# Mutating an antibody Fv against a PadR-like family transcriptional regulator

Target, a transcriptional regulator of the PadR-like family: MRWFQSGTRRDICILLGGAEDGELPAQKLKTRLERHYDDRIEPQQFYGSIEDLERKGFVESRTDGLSDVYALTGGGERRLRDHYEWMRDRLE

Starting Fv, numbered sequentially along each chain: VH: EVQLVESGGGLVRPGRSLRLSCTVSGFTLSDYSMSWVRQAPGKGLEWISFIRIKKYEYTKEYAASVKGRFTISRDDSKNIAYLQMNSLKTEDTAVYYCTRGAPVGGEEGQRSGLQVWGQGTTVTVSS VL: DIQMTQSPSSLSASVGDRVTITCRTSQDIDDDLAWYQQKPGKAPKLLIFDADNLYTGVPSRFSGSGSGTVFTLTISSLQPEDFAAYYCQQQEEGRFTFGQGTRLEIK

Backbone model:
Amino acid sequence: MRWFQSGTRRDICILLGGAEDGELPAQKLKTRLERHYDDRIEPQQFYGSIEDLERKGFVESRTDGLSDVYALTGGGERRLRDHYEWMRDRLE
Amino acid sequence: EVQLVESGGGLVRPGRSLRLSCTVSGFTLSDYSMSWVRQAPGKGLEWISFIRIKKYEYTKEYAASVKGRFTISRDDSKNIAYLQMNSLKTEDTAVYYCTRGAPVGGEEGQRSGLQVWGQGTTVTVSS
Amino acid sequence: DIQMTQSPSSLSASVGDRVTITCRTSQDIDDDLAWYQQKPGKAPKLLIFDADNLYTGVPSRFSGSGSGTVFTLTISSLQPEDFAAYYCQQQEEGRFTFGQGTRLEIK
């Protein structure tokens, strides 16, 4: 699926799906993504990926006064689950 | 009711600058990302720049043909978007359109495509 | 950037004909494809969004199909007002790219 062919979009969904509270503030999400890649991510690359995920209905956001907080939608969770099962079927 | 009106086009010499404005009415600019698209005489459509909303930190995209020379910006309080064009070249001669798509976070998700276009403003770069 | 290739580049047809224009993409874009019509001296008009959805006010003789890397625009019975240029367009991370266009002319 196109959306998980981009490593950045896939990894954003993985980090959100694995978040203990089911959501992450934008800067924390970006920092975790940068730690995963051991490299800086330009803001337009990060927000371009977020925008595309929101546009397709895989990620949603809310404002908590000071920043935006992101979470997977039900559709995003299902798509992530499908990807996990595809990987599991190939590796096991 | 929903309108985009470009202004600021004209005849300029190569190497000079122009600033285009896109004045919007009938909708709240701050809810929409904005694009500039140009069309050289007798040629096809070329996307040139995109600016996101405050939620996405006003991040911007540029086509390779204009990157480093053009700057897109917006003033949401005035409902105006801008395109600053520096170091103009003869190949920048075109009609320039501002355009927008669906709002971010729509009820049924977002539709693809650029739904609303201005009438365009003509920029001619000639010695 | 994603490359967008339209075929044919130009087409002559008669009123009443069925015409098909194809857009091929250099990578899978799912259904994130739009089609536009442009008449001389005018801004483009959105016809189709999300590959196969008719935009408001567009006549039902226009239809879109496809997903992934190959898409088509079909006009089922060509009318005099349909002689125009047609463009496909995709968007990814705020980078919109257009096909080179197809000019539909009266035969």

All structures and binding outcomes here were predicted by computation, and none was measured.

## Round 1

Heavy G105R replaced a CDR-H3 glycine that had no lasting contact with the target. The mutation was predicted to strengthen binding and was kept. The arginine made no steady contact either, and although light E93 now rested against target S49, the contacts did not clearly explain the gain.

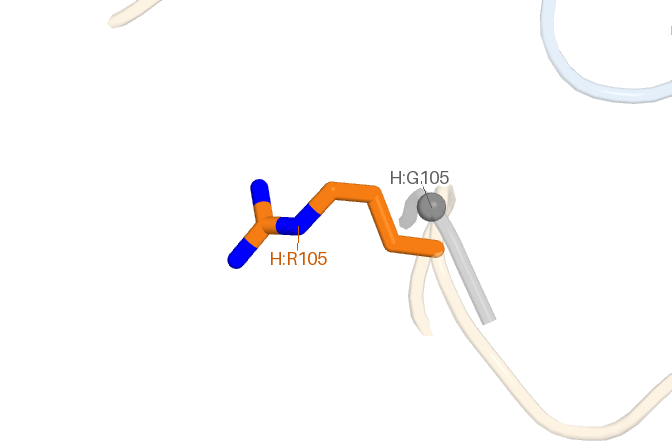
Heavy G105R, with no target residue near enough to draw; close-ups show old side chains in gray, new ones in orange and target residues in blue. Each close-up shows one of several predicted models, with close polar atoms joined by dashes; only those that persist from model to model count as bonds in the text.

## Round 2

Heavy V104S, heavy R111Q and light E92I came together. Heavy V104 had lain against target E51, heavy R111 against target R55 and K56, and light E92 had formed a salt bridge with target R9.

The variant scored above the best design so far and replaced it. Heavy S104 hydrogen-bonded to target E51 and, backbone to backbone, to R55. Heavy Q111 made no steady contact, and light I92 only grazed the target. Heavy G106 gained a backbone hydrogen bond with target E54, and heavy E108 a salt bridge with target R78. A hydroxyl beside a carboxylate and less positive charge near target K56 may both have helped.

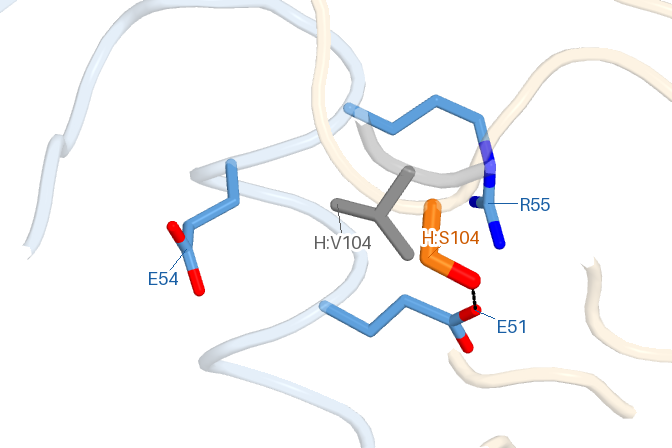
Heavy V104S with target E51, E54 and R55.

## Round 3

The mutations were heavy K55I, G106K and E107S. In CDR-H2, heavy K55 had paired with target E54 and D68 and hydrogen-bonded to S61. Heavy G106 had its backbone bond to target E54, while heavy E107 made only glancing contacts.

By the model, this variant was less likely to bind, and it was dropped. Heavy I55 leaned on target D68, heavy K106 lost the backbone bond, and heavy S104 and E108 lost their links to target R55 and R78. A disturbed CDR-H3 could account for the decline.

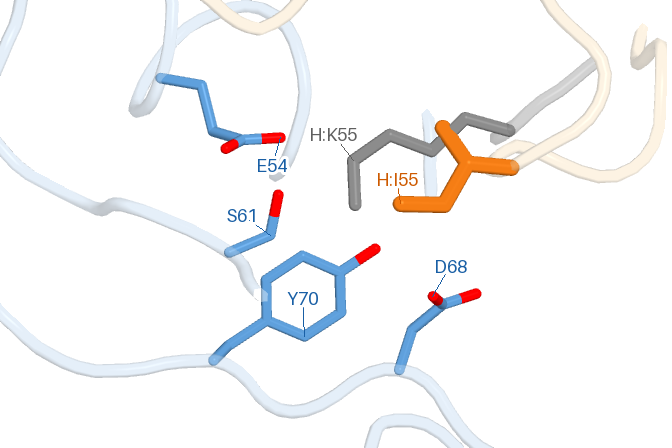
Heavy K55I with target E54, S61, D68 and Y70.

## Round 4

Heavy R52H, T59Y and G109Y were combined. Heavy R52 had formed a salt bridge with target E51 and lain along Y47 and G48. Heavy T59 had touched target P43 and Q44, and heavy G109 had brushed target K56.

Predicted binding weakened sharply, and the model could not place the antibody reliably. Histidine is shorter than arginine and mostly neutral, and the tyrosines may have been too bulky, but these effects could not be separated.

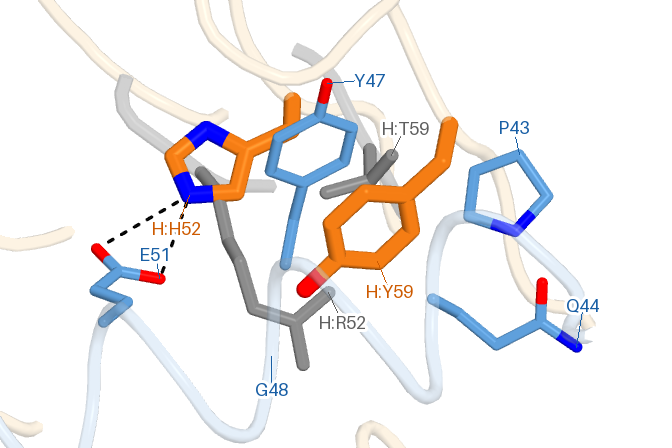
Heavy T59Y and R52H with target P43, Q44, Y47, G48 and E51.

## Round 5

Heavy R52K and G109S revisited two of those positions, joined by heavy Y56W. Heavy Y56 had nestled against target Y47, I50 and E51 and hydrogen-bonded to E54.

The variant scored far below the best design so far. Heavy K52 kept only the salt bridge, and heavy W56 kept the packing without the hydrogen bond. The pose shifted, and heavy S33 and S104 lost their hydrogen bonds to target E51. Similar charge and aromatic character apparently did not preserve the fit.

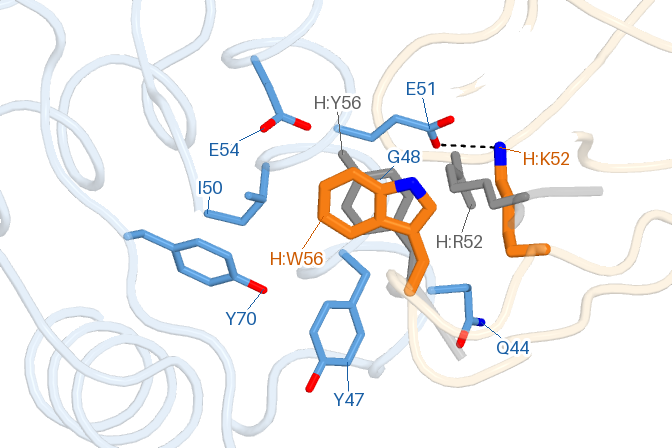
Heavy Y56W and R52K with target Q44, Y47, G48, I50, E51, E54 and Y70.

## Round 6

Heavy R105D accompanied light D30P and I92L. In the best design so far, heavy R105 now formed a salt bridge with target E54 and hydrogen-bonded to S61. Light D30 paired with target R9, which light I92 only skimmed.

The model found binding much less likely and gave no dependable pose. Reversing one charge and removing another plausibly cost both salt bridges.

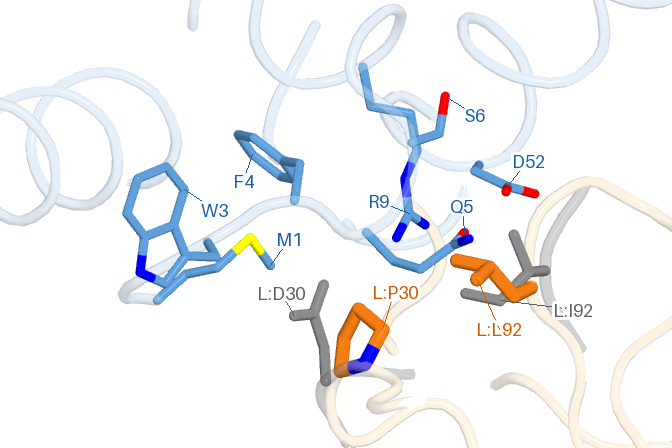
Light D30P and I92L, laid onto the earlier design's pose, with target M1, W3, F4, Q5, S6, R9 and D52.

## Round 7

This round tried heavy S33G, Y56S and P103I. Heavy S33 had hydrogen-bonded to target E51, heavy Y56 had spanned target Y47 to E54, and heavy P103 had lightly touched target R55.

The set was predicted to weaken binding. Heavy G33 and I103 made no steady contact. Heavy S56 touched target Y47 and hydrogen-bonded to E51 but no longer reached I50 or E54, so it probably covered too little of the helix.

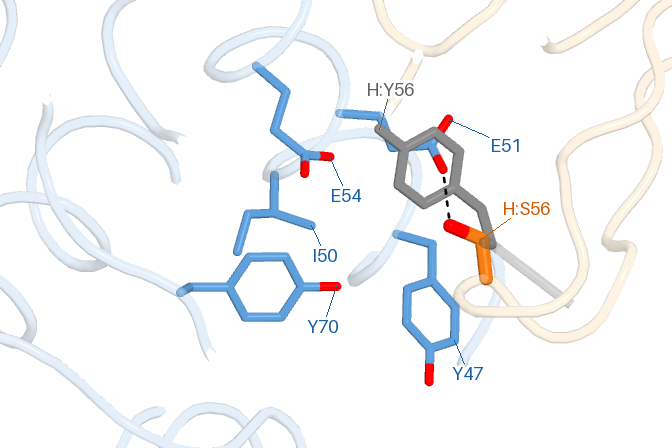
Heavy Y56S with target Y47, I50, E51, E54 and Y70.

## Round 8

Heavy R105Y and G106A were tested with light Q27E. Both heavy residues had bonded to target E54, and the arginine also to S61. Light Q27 had no stable contact.

The result scored well below the best design so far. Heavy Y105 barely reached target E54, heavy A106 met target E60, and light E27 stayed clear. Heavy S104 and E108 also lost contacts, suggesting that the change spread along CDR-H3.

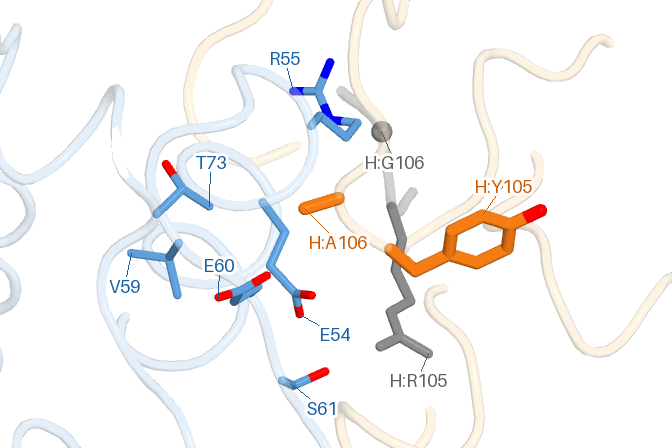
Heavy G106A and R105Y with target E54, R55, V59, E60, S61 and T73.

## Round 9

Heavy Y56F and T59I came with light G94D. Heavy Y56 had offered its hydroxyl to target E54, heavy T59 had sat against target P43 and Q44, and light G94 had grazed target D52.

Binding was predicted to be far weaker, with no trustworthy pose. The missing hydroxyl, a larger residue at heavy 59 and a new acid near target D52 were all possible causes.

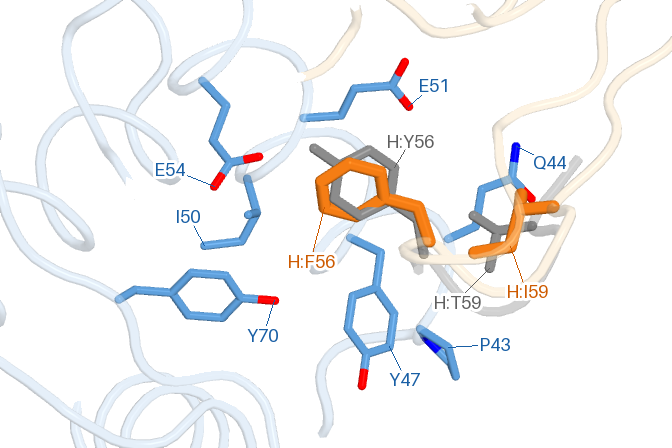
Heavy Y56F and T59I with target P43, Q44, Y47, I50, E51, E54 and Y70.

## Round 10

The mutations were heavy S33E, S104A and R105S. Both serines had hydrogen-bonded to target E51, and the arginine to target S61, besides pairing with E54.

This design was less likely to bind, by the model. Heavy E33 gained a salt bridge with target R55 but sat near the like-charged E51. Heavy A104 made only faint contact, and heavy S105 none that lasted. The new bridge probably could not repay those losses.

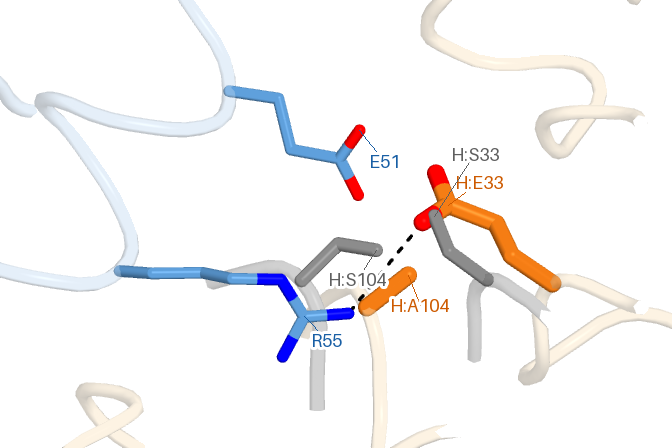
Heavy S104A and S33E with target E51 and R55.

## Round 11

Heavy P103L, R105I and G106P all fell in CDR-H3, where the old residues had brushed target R55 (heavy P103) or bonded to target E54 (heavy R105 and G106).

Together they were predicted to weaken binding greatly. Heavy L103 and I105 had no steady partners, and heavy P106 merely rested against target E54. Isoleucine has no charge and proline no backbone NH, which may explain the lost bonds.

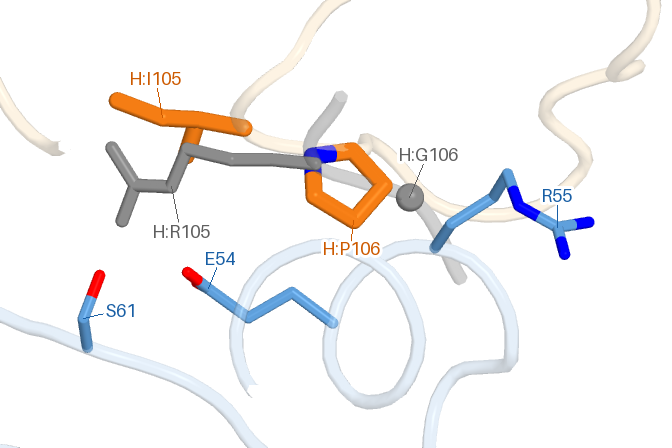
Heavy G106P and R105I with target E54, R55 and S61.

## Round 12

Heavy L29F, heavy K55N and light N53K were introduced. Only heavy K55 had held steady contacts, with target E54, S61 and D68.

The variant scored above the best design so far and was carried forward. Heavy N55 just brushed target Y47 and D68, the other new residues made no steady contact, and heavy F50 settled against target E51. These contacts did not explain the gain. The lysine was evidently dispensable here, perhaps because heavy R105 served the same acidic patch.

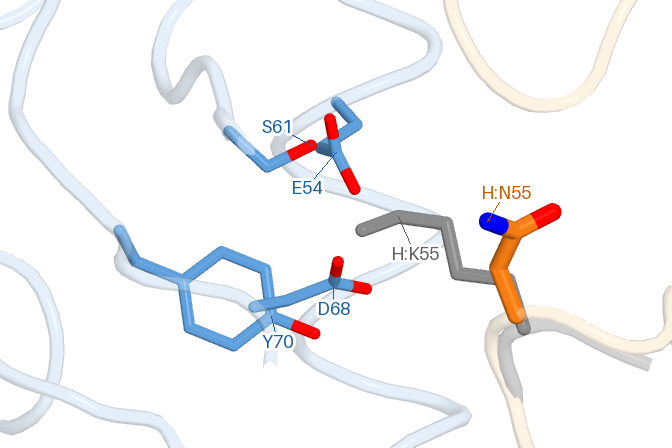
Heavy K55N with target E54, S61, D68 and Y70.

## Round 13

Heavy T59H alone replaced the threonine lying against target P43 and Q44. The model made binding far less likely. The histidine touched target Y47 instead, while heavy R52 lost its contact with that tyrosine and heavy E57 its hydrogen bond to it. A larger side chain seemed to disrupt this corner, consistent with rounds 4 and 9.

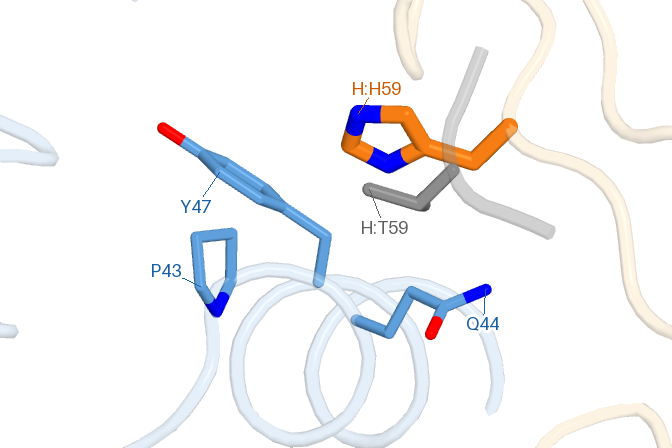
Heavy T59H with target P43, Q44 and Y47.

## Round 14

Light E93V changed a CDR-L3 glutamate that had hydrogen-bonded to target S6 and S49 and touched G48. It was predicted to weaken binding. The valine lay against target E51, D52 and R55 and kept a backbone bond to D52, but the serine bonds vanished, as did light D30's bridge to target R9. Nonpolar contact was apparently a poor substitute here.

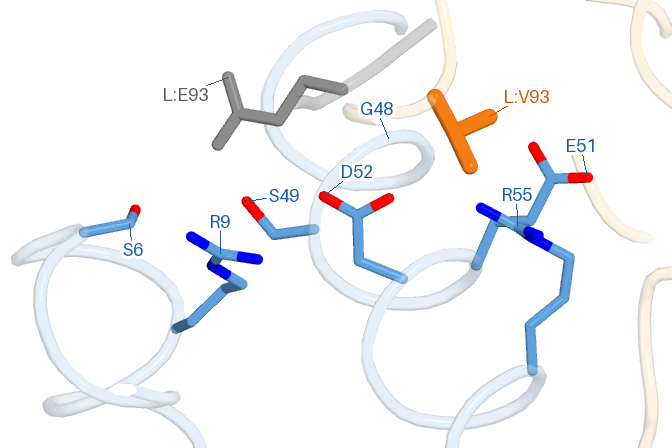
Light E93V with target S6, R9, G48, S49, E51, D52 and R55.

## Round 15

Heavy S104E and E107Y were paired with light D30T. Heavy S104 had bonded to target E51 and R55, heavy E107 had made only light contact, and light D30 had engaged target Q5 and R9.

The variant scored far lower and yielded no reliable pose. An acid beside target E51 and the loss of one beside R9 could each have contributed.

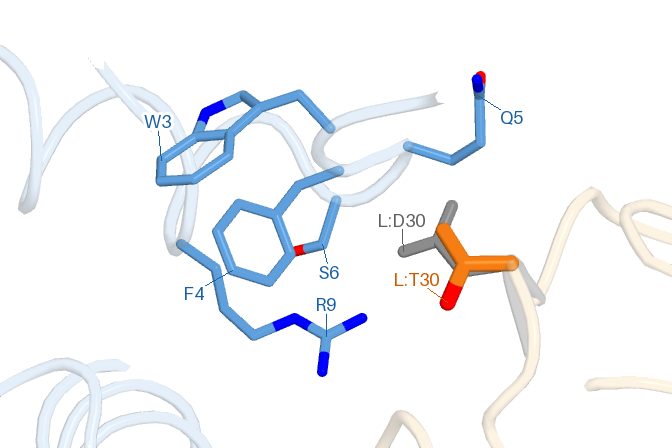
Light D30T, laid onto the earlier design's pose, with target W3, F4, Q5, S6 and R9.

## Round 16

Heavy Y56V, heavy R105A and light D32Y replaced, respectively, the ring against target Y47 and I50, the partner of target E54 and D68, and the partner of target R9 and K56.

Predicted binding fell steeply, and the model settled on no pose with confidence. Losing packing and charge pairing together was the likely reason.

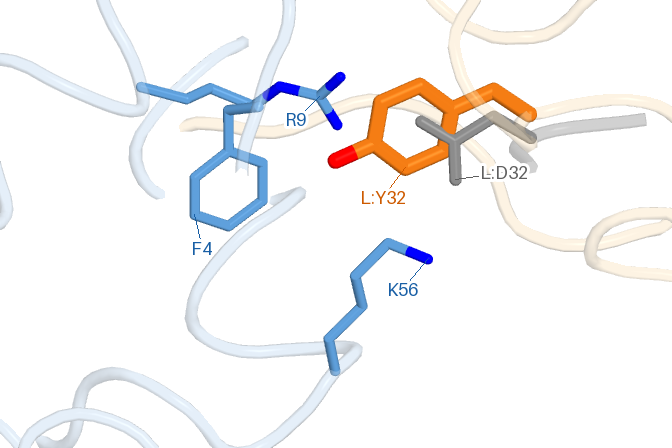
Light D32Y, laid onto the earlier design's pose, with target F4, R9 and K56.

## The best design

The round 12 design was the best overall, carrying heavy L29F, K55N, V104S, G105R and R111Q with light N53K and E92I. It scored far above the start, with a confidently modelled interface.

Its sequence: VH: EVQLVESGGGLVRPGRSLRLSCTVSGFTFSDYSMSWVRQAPGKGLEWISFIRIKNYEYTKEYAASVKGRFTISRDDSKNIAYLQMNSLKTEDTAVYYCTRGAPSRGEEGQQSGLQVWGQGTTVTVSS VL: DIQMTQSPSSLSASVGDRVTITCRTSQDIDDDLAWYQQKPGKAPKLLIFDADKLYTGVPSRFSGSGSGTVFTLTISSLQPEDFAAYYCQQQIEGRFTFGQGTRLEIK

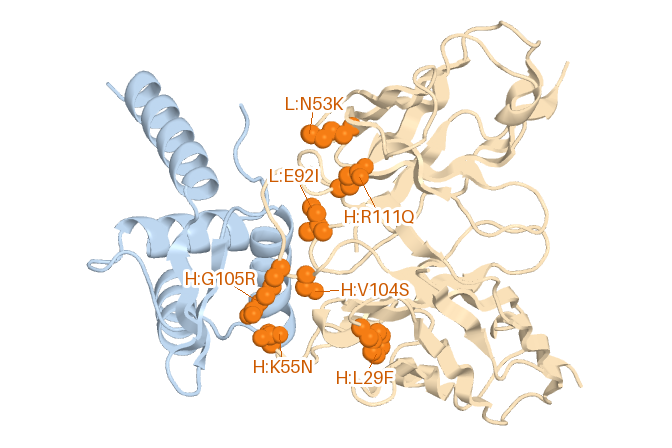
The final complex, with the target in pale blue, the binder in pale orange and side chains that differ from the start as orange spheres.

## What the target wants

The predictions favored a binder built around the target helix running from P43 to K56. Target E51 suited small hydroxyls at heavy 33 and 104 and an arginine at heavy 52. Tyrosine at heavy 56 covered target Y47 and I50 while bonding to E54. Arginine at heavy 105 matched target E54, S61 and D68, and glycine at heavy 106 supplied a backbone bond. Acids at light 30, 31, 32 and 50 met target R9 or K56, and heavy E108 met target R78.

Single mutations gave the clearest guidance, favoring arginine over glycine at heavy 105, threonine over histidine at heavy 59, and glutamate over valine at light 93. Combined mutations argued more tentatively against any bulkier residue at heavy 59, acids beside target E51 or E54, replacing heavy R52, Y56 or G106, and removing the CDR-L1 acids at light 30 and 32. Not every salt bridge needed keeping, since designs that gave up those of light E92 and heavy K55 were predicted to bind better.